Mutating a minibinder against methylmalonic aciduria and homocystinuria type D protein

A phenylalanine on a helix marks this site on the methylmalonic aciduria and homocystinuria type D protein from Cyanobacteriota. Charged residues flank it, and a nearby loop adds a leucine and another phenylalanine.

Target sequence: MLLSQPNATLEIRLCQPSAFVRQHQSQIFPTWNEPIASIILILQKSRFPLPTDNPELEAEKEQLRERFLRWAFPRVCQLRDRDFLTDLIDPRSGYPLFSNPGEIRHDDVAAVAATLGWEIASVGNCRAIVHPQWRTAVYPATLLSTASLPVLQSVLNGDRLEL

Starting binder, 77 residues: MDYEERKKRLEEFEEKLKELIESEKEDEKIQSIISRKYTLARIAIKYVDEEEFDRMIDIIIEAAMENEELIELIEEV

Predicted starting complex, target first:
Amino acid sequence: MLLSQPNATLEIRLCQPSAFVRQHQSQIFPTWNEPIASIILILQKSRFPLPTDNPELEAEKEQLRERFLRWAFPRVCQLRDRDFLTDLIDPRSGYPLFSNPGEIRHDDVAAVAATLGWEIASVGNCRAIVHPQWRTAVYPATLLSTASLPVLQSVLNGDRLEL
Amino acid sequence: MDYEERKKRLEEFEEKLKELIESEKEDEKIQSIISRKYTLARIAIKYVDEEEFDRMIDIIIEAAMENEELIELIEEV
């Protein structure tokens, strides 16, 4: 379910949880006592392919991470205020930000590939998702909730991510 | 006491966390905990209004932390 313009630098997709998330929820979110019902995949266009030898890459990734955190934080709070377990995965670590982490990390690249059917490219020791338009110049991030897709849709009818 | 002073104290906590992250002296698990708290502190300083500030401080405190300086700094917030 796509919620952004095709030519934008931001793509938001509301999805049902992947098999990985369904099977491993207690190892990712050990304190959550309700099943994850929905996820949001947040995809930002990067100025550079990920990975690349450009010395500015780490600063670009940190800027995109902060834009995601700024966008996601108020929406996590809004959903939690409605009594839904909700969190984001820190794209840098693969661990939940607001909930106690478990034994395993969430892999944003694998989640996008499994959920959207996109390819994964290997570059050295790194893996990158292959976006249909942006190729490997894409920064993926994930928000997870026990709220249903219609509930997440109502929260997302607010603001767009600023660039 | 007031919100702006509490933010300044949280900035001191944030700077200590940044120092620990950059030192890379802790193992991977402890570094992950420190990095999570640093990220939460940055959000609380930059993006959270007064109404949500206490919620963020509670989340930051919940994780066990055995660094005495960090404990002292967060208790002042």
């Amino acid at each position: 379910m796509l919620l952004s313009q095709p030519n934008a630098t931001l793509e938001i997709r509301l999805c049902q949880p992947s098999a990985f998330v369904r099977q491993h929820q207690s190892q990712i979110f050990p304190t959550w006592n309700e099943p994850i019902a929905s996820i949001i995949l947040i995809l930002q266009k990067s100025r550079f392919p990920l990975p690349t030898d450009n010395p500015e890459l780490e600063a670009e990734k940190e800027q995109l991470r902060e834009r995601f955190l700024r966008w996601a934080f108020p929406r996590v709070c809004q959903l939690r205020d409605r009594d839904f377990l909700t969190d984001l995965i820190d794209p840098r670590s693969g661990y939940p930000l607001f909930s106690n982490p478990g034994e395993i990390r969430h892999d944003d690249v694998a989640a996008v590939a499994a959920t959207l059917g996109w390819e994964i490219a290997s570059v050295g020791n790194c893996r990158a998702i292959v976006h249909p338009q942006w190729r490997t110049a894409v920064y993926p991030a994930t928000l997870l909730s026990t709220a249903s897709l219609p509930v997440l849709q109502s929260v997302l009818n607010g603001d767009r991510l600023e660039l | 006491m007031d919100y702006e002073e509490r933010k300044k104290r949280l900035e001191e906590f944030e700077e200590k966390l940044k120092e620990l992250i950059e030192s890379e002296k802790e193992d991977e698990k402890i570094q992950s905990i420190i990095s999570r708290k640093y990220t939460l502190a940055r959000i609380a300083i930059k993006y959270v209004d007064e109404e949500e500030f206490d919620r963020m401080i509670d989340i930051i405190i919940e994780a066990a932390m055995e660094n005495e300086e960090l404990i002292e700094l967060i208790e002042e917030v």

The binder presents its second and third helices to that phenylalanine, Phe73, and to the target's loop residues Leu97 and Phe98. All structures and binding changes here are computed, and none is confirmed by measurement. Each candidate mutates the current lead, which is initially the starting binder.

1. What do Leu40→Gly, Arg42→Tyr and Tyr47→Leu do together? Predicted binding is much weaker, and no reliable pose emerges. In the current lead, Leu40 rests against target Leu97 and Phe98, Arg42 pairs with target Glu66, and Tyr47 lies against target Arg70. Glycine removes a hydrophobic side chain and can loosen a helix, making it a plausible cause, though it is not isolated.

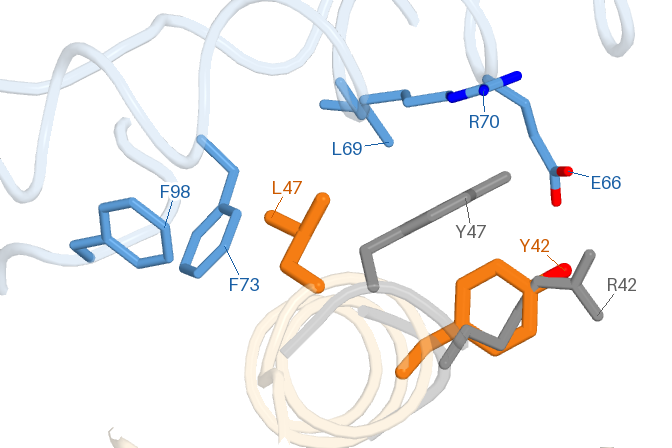
Tyr47→Leu and Arg42→Tyr are overlaid on the earlier pose, with old side chains gray, new ones orange, and target Glu66, Arg70 and Phe73 blue. In every panel, a dashed line is a polar contact in that particular model; the text counts only contacts that most of the models share.

2. How do Leu40→Glu and Met56→Tyr fare? They leave predicted binding far weaker. Both original residues touch target Phe98, and Met56 also meets target Phe73, whereas the candidate cannot be placed with confidence. Burying a charge in this oily patch is probably costly, and the larger tyrosine may contribute.

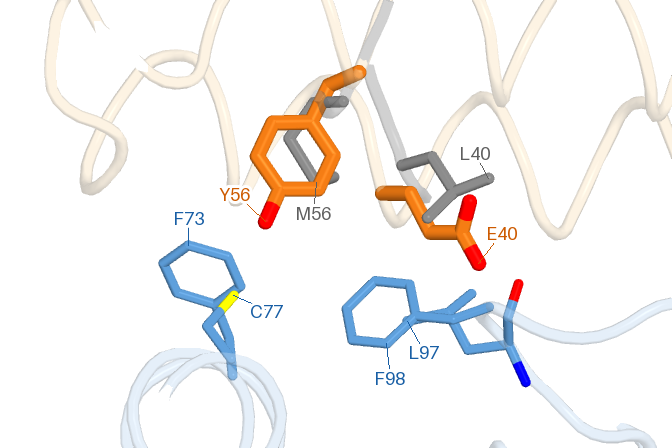
Leu40→Glu and Met56→Tyr are overlaid on the earlier pose near target Phe73, Leu97 and Phe98.

3. What follows from Ile43→Thr alone? Predicted binding is stronger, and this becomes the current lead. Isoleucine touches target Phe73, while threonine reaches both Phe73 and Leu69. The binder shifts, bringing its Arg36 against target Tyr95 and Pro101 and giving up a salt bridge to target Arg105. The smaller side chain may let the helix settle more snugly.

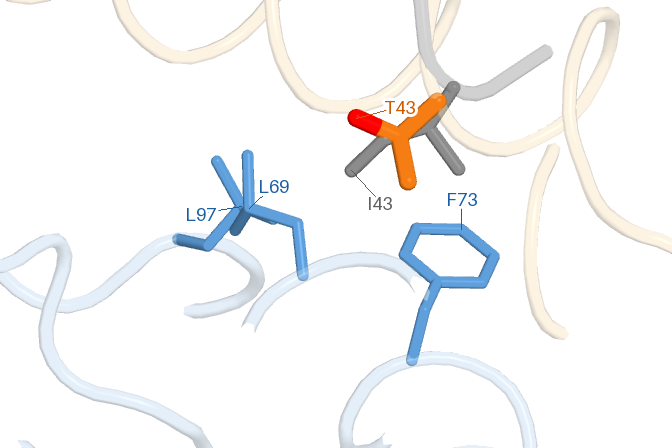
Ile43→Thr appears beside target Leu69, Phe73 and Leu97.

4. With Thr43 in place, what about Arg42→Met and Glu52→Lys? The pair makes predicted binding much weaker. Arg42 forms a salt bridge with target Glu66, despite sitting near the target's positive Arg65, and Glu52 grazes target Pro74. Neither replacement holds a lasting contact, so leaving that target glutamate without its partner may be part of the cost.

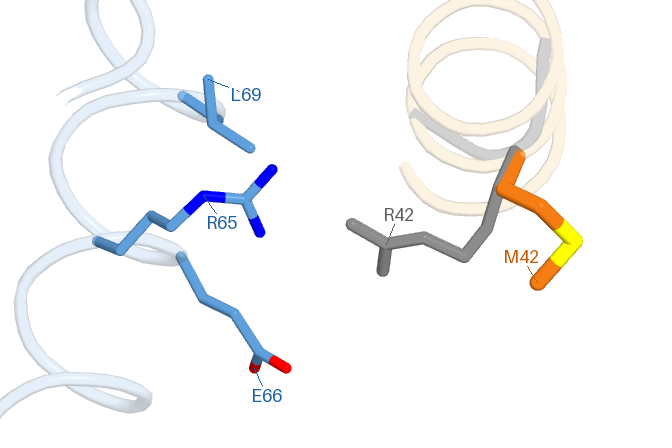
Arg42→Met is shown with target Arg65, Glu66 and Leu69.

5. How does the binder respond to Leu40→Tyr and Ala44→Ile? Binding is predicted to be far weaker, with no dependable pose. Leu40 nestles among target Phe73, Leu97 and Phe98, and Ala44 meets the same Phe73. Enlarging both probably crowds the center of the interface.

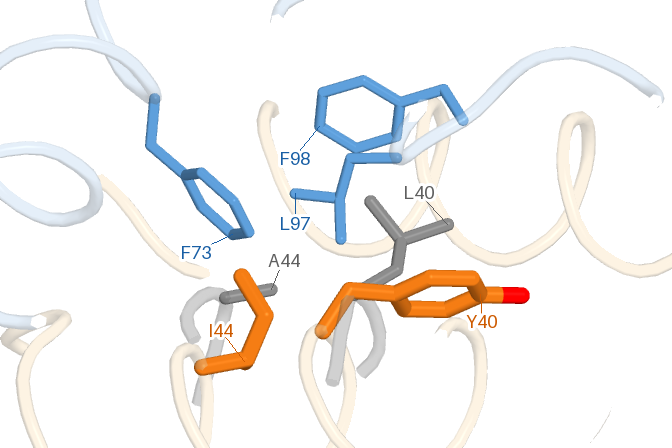
Leu40→Tyr and Ala44→Ile appear with target Phe73, Leu97 and Phe98.

6. What does Ala63→His do? Much weaker predicted binding results. Alanine sits against target Phe98, but histidine instead touches and hydrogen-bonds to target Asn100. The binder moves, and its Arg36 leaves target Tyr95 and Pro101 for Leu97 and Phe98. In this setting, the new hydrogen bonds apparently do not repay the lost packing.

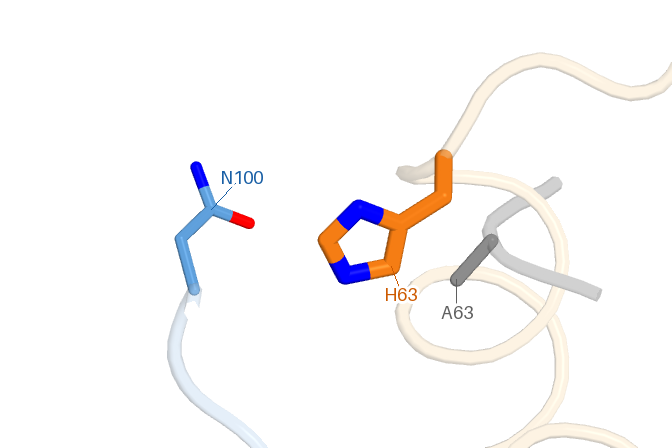
Ala63→His is shown near target Asn100, with the old binder overlaid on the new pose.

7. Does Arg36→Lys make a difference? Yes, predicted binding is far weaker. Arginine lies against target Tyr95 and Pro101. Lysine keeps the proline, loses the tyrosine and bonds to the backbone of target Leu97 and Ser99. As the pose changes, binder Leu40 loses target Phe73, suggesting that arginine's shape helps position the helix in a way that charge alone cannot.

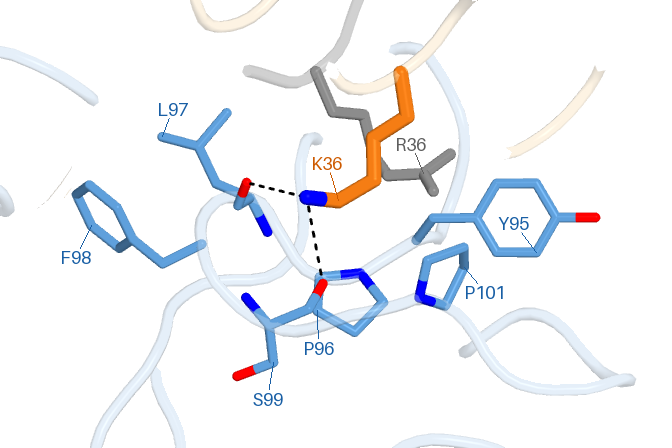
Arg36→Lys appears beside target Tyr95, Leu97, Ser99 and Pro101.

8. What happens with Arg42→Phe and Arg55→Pro? Predicted binding becomes much weaker. Phenylalanine cannot replace the salt bridge to target Glu66, and proline loses a light touch on target Gln78. Proline may also distort the third helix, though the two mutations' effects cannot be separated.

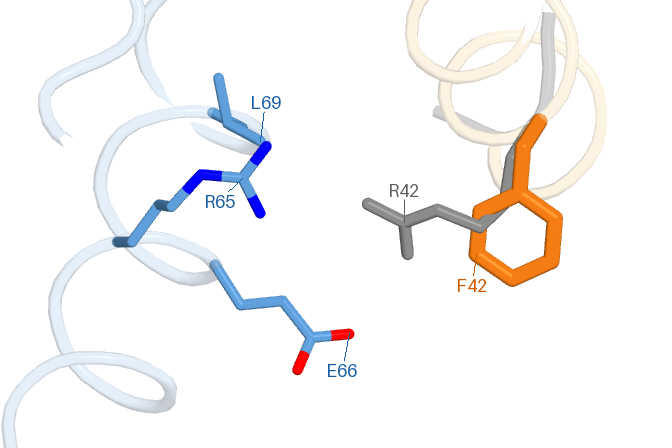
Arg42→Phe is drawn with target Arg65, Glu66 and Leu69.

9. How do Leu40→Phe and Ala44→Ser compare with the current lead? They give far weaker predicted binding. Phenylalanine keeps leucine's target partners, Phe73, Leu97 and Phe98, while serine only brushes the Phe73 ring that alanine rests against. Extra bulk and a polar hydroxyl may both suit this patch poorly, but the contacts do not fully explain so large a drop.

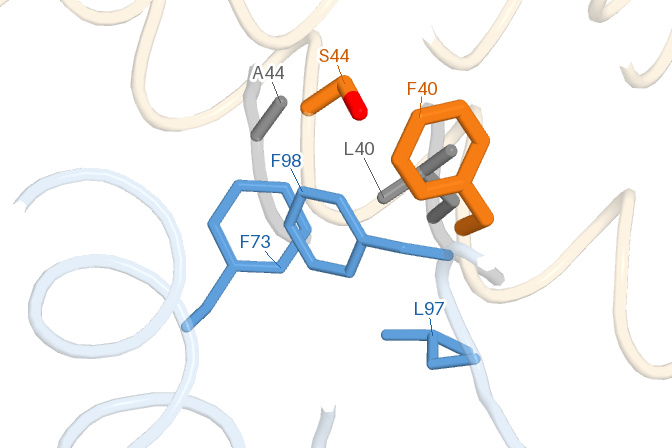
Leu40→Phe and Ala44→Ser are shown with target Phe73, Leu97 and Phe98.

10. What comes of Thr39→Ser, Leu40→Asn and Ile60→Asp? Predicted binding is much weaker, and the pose is uncertain. Between them, the original residues cover target Phe73, Cys77, Leu97 and Phe98. Their more polar replacements would probably have to shed water for little return on that hydrophobic surface.

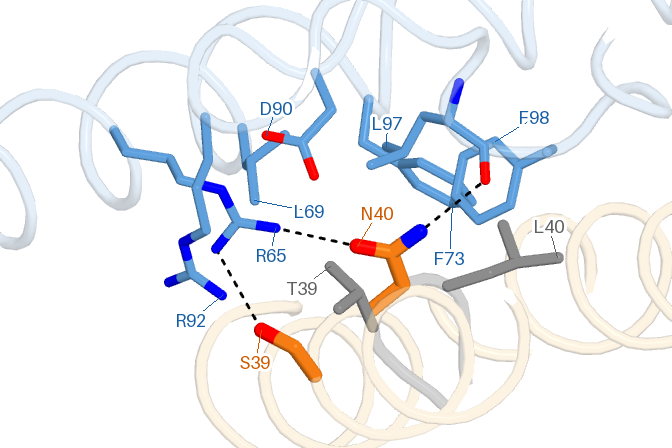
Leu40→Asn and Thr39→Ser appear with target Arg65, Phe73, Leu97 and Phe98.

11. What about Leu40→Gly, Arg42→Tyr and Ile74→Val? The prediction is far weaker binding, with no reliable placement. Binder Ile74 has no stable target contact to lose, so suspicion falls on the other mutations, particularly the removal of leucine from between the target's phenylalanines.

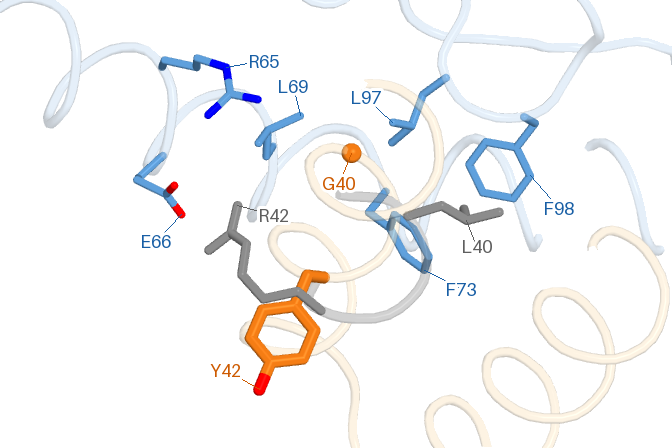
Leu40→Gly and Arg42→Tyr are overlaid on the earlier pose near target Glu66, Phe73 and Phe98.

12. How do Arg36→Met, Ala44→Met and Ile60→Trp turn out? Predicted binding is weaker. Position 36 trades target Tyr95 and Pro101 for Leu69 and Asp90, while position 44 stays on target Phe73. Tryptophan gives up isoleucine's packing against target Phe73 and Cys77 and only skims Phe98, perhaps because it is too large for the space.

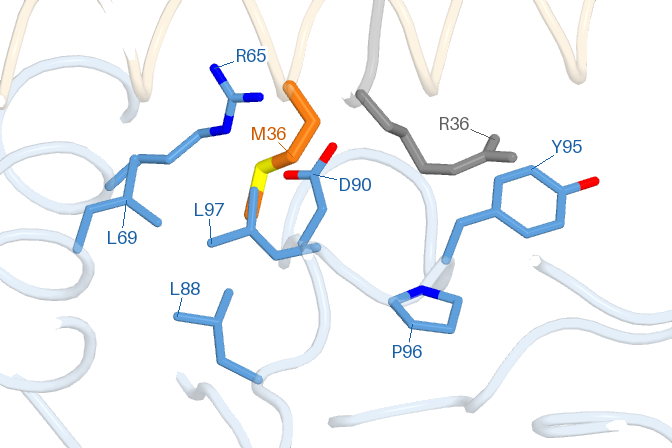
Arg36→Met is shown among target Leu69, Asp90 and Tyr95.

13. What is the effect of Arg36→Val and Lys37→Val? Weaker binding is predicted. Val36 meets target Leu69, Asp90 and Leu97 in place of Tyr95 and Pro101, and Val37 loses lysine's hydrogen bond to the backbone of target Phe98. The accompanying shift takes binder Leu40 off the target loop, which may explain the decline.

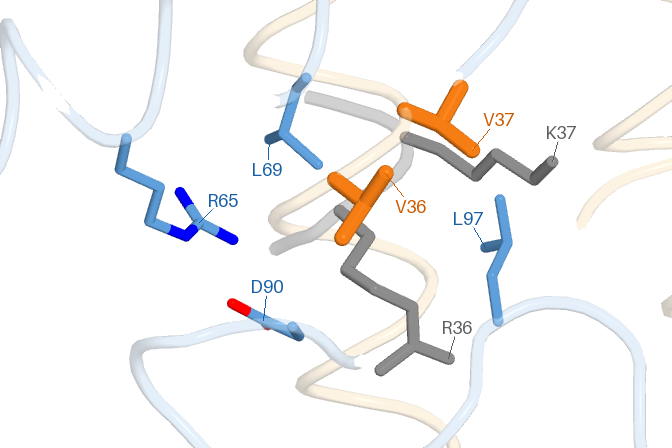
Arg36→Val and Lys37→Val appear near target Leu69, Asp90 and Leu97, with the old binder overlaid on the new pose.

14. What does Leu40→Tyr do on its own? It makes predicted binding far weaker, leaving no trustworthy pose. The space among target Phe73, Leu97 and Phe98 seems to suit leucine better than a long, rigid ring with a polar tip. This mutation alone could account for candidate 5.

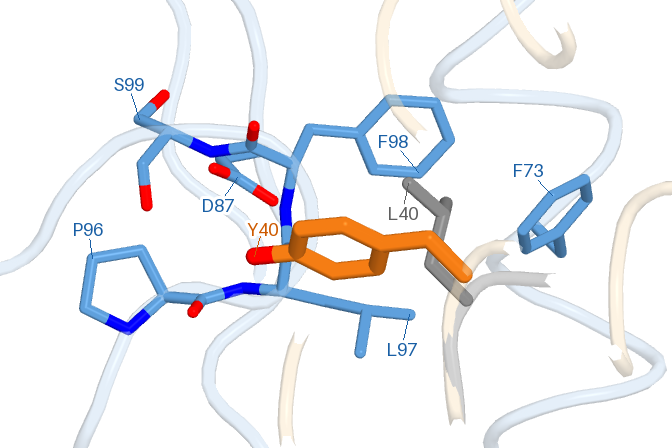
Leu40→Tyr is overlaid on the earlier pose beside target Phe73, Leu97 and Phe98.

15. How do Arg42→Tyr, Val48→Leu and Met56→His fare? Predicted binding is stronger, and all three join the current lead. Tyrosine replaces the salt bridge to target Glu66 with packing and a hydrogen bond, and removes a like charge beside target Arg65. Leucine keeps target Phe73 and adds Pro74. Histidine gives up that proline, retains target Cys77 and Gln78, and hydrogen-bonds to Asp81. Any of these may help, and the tolerance of Tyr42 points toward Gly40 as the problem in candidates 1 and 11.

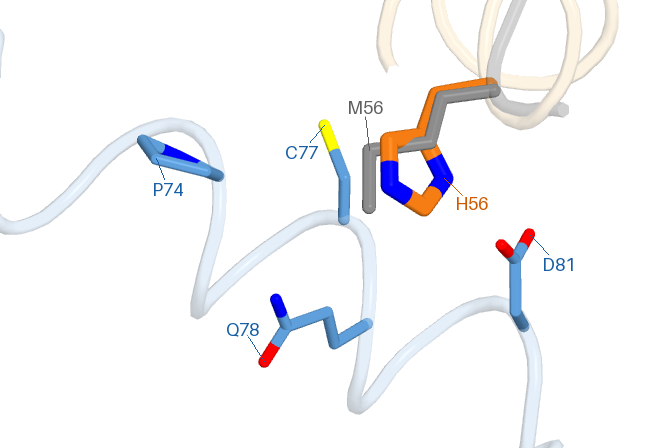
Met56→His is drawn with target Pro74, Cys77, Gln78 and Asp81.

16. What happens with Lys37→Val, Ala44→Val and Ile60→Trp? Binding is predicted to be much weaker. Position 37 loses its faint contact with the target loop, Val44 only grazes target Phe73, and tryptophan loses isoleucine's hold on target Phe73 and Cys77. The pose moves, possibly because the larger residues at 44 and 60 do not fit.

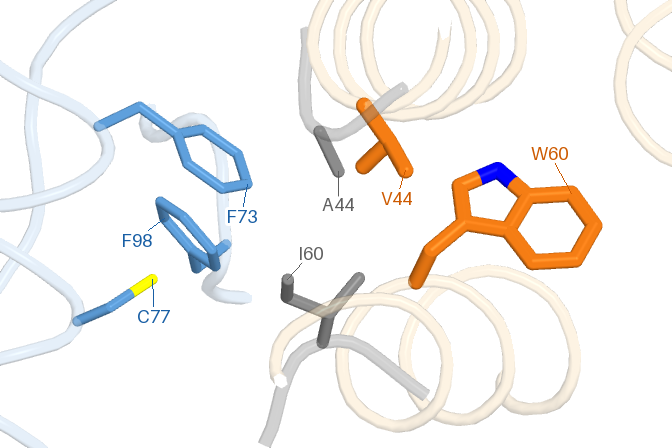
Ile60→Trp and Ala44→Val appear with target Phe73, Cys77 and Phe98.

17. What do Tyr47→Leu and Ala63→His do together? They give stronger predicted binding, and both are kept. Leucine loses tyrosine's hydrogen bond to target Glu66 but lies against Glu66 and Arg70, bonding to the latter through its backbone. Binder Asp49 and Glu52 gain salt bridges to that arginine, while binder Lys46 loses its bridge to target Glu66. Unlike in candidate 6, His63 preserves the contact with target Phe98 and hydrogen-bonds to target Arg80, so its effect seems to depend on the surrounding sequence.

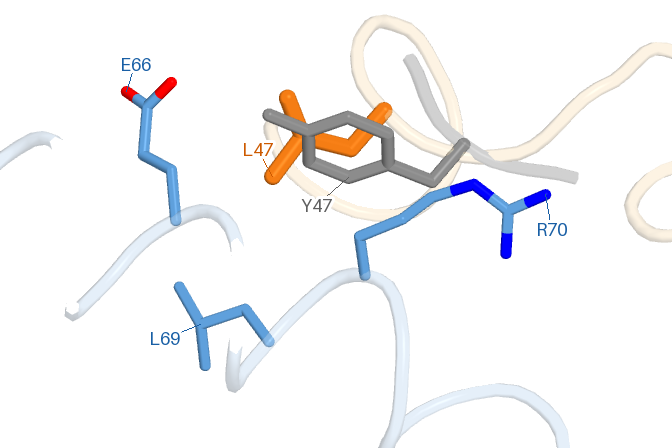
Tyr47→Leu is shown beside target Glu66, Leu69 and Arg70.

Candidate 17 is the best design overall, with predicted binding far stronger than at the start. It carries Arg42→Tyr, Ile43→Thr, Tyr47→Leu, Val48→Leu, Met56→His and Ala63→His.

Final sequence: MDYEERKKRLEEFEEKLKELIESEKEDEKIQSIISRKYTLAYTAIKLLDEEEFDRHIDIIIEHAMENEELIELIEEV

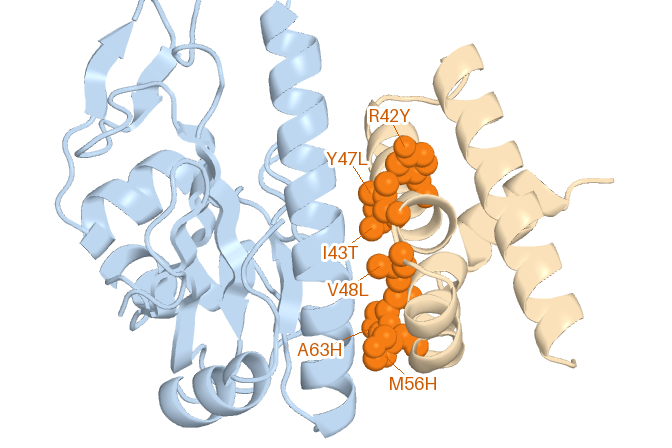
The final complex shows the target in pale blue and the binder in pale orange, with side chains that differ from the start as orange spheres.

The predictions favor a closely fitted center over target Phe73, Leu97 and Phe98, with binder leucine at 40, threonine at 43, a small alanine at 44 and isoleucine at 60. Arginine at 36 is preferred against the target loop. Around this center, they favor side chains that both pack and hydrogen-bond: Tyr42 for target Glu66, His56 for target Asp81 and, in the final setting, His63 for target Arg80. Leucines at 47 and 48 cover the target helix, and acidic residues at 49 and 52 meet its Arg70. Many of these preferences come from combined mutations and are therefore less certain. The predictions disfavor replacing Leu40 or Arg36, adding bulk or polarity at 44 or 60, and giving position 42 a side chain that cannot bond to the target's glutamate.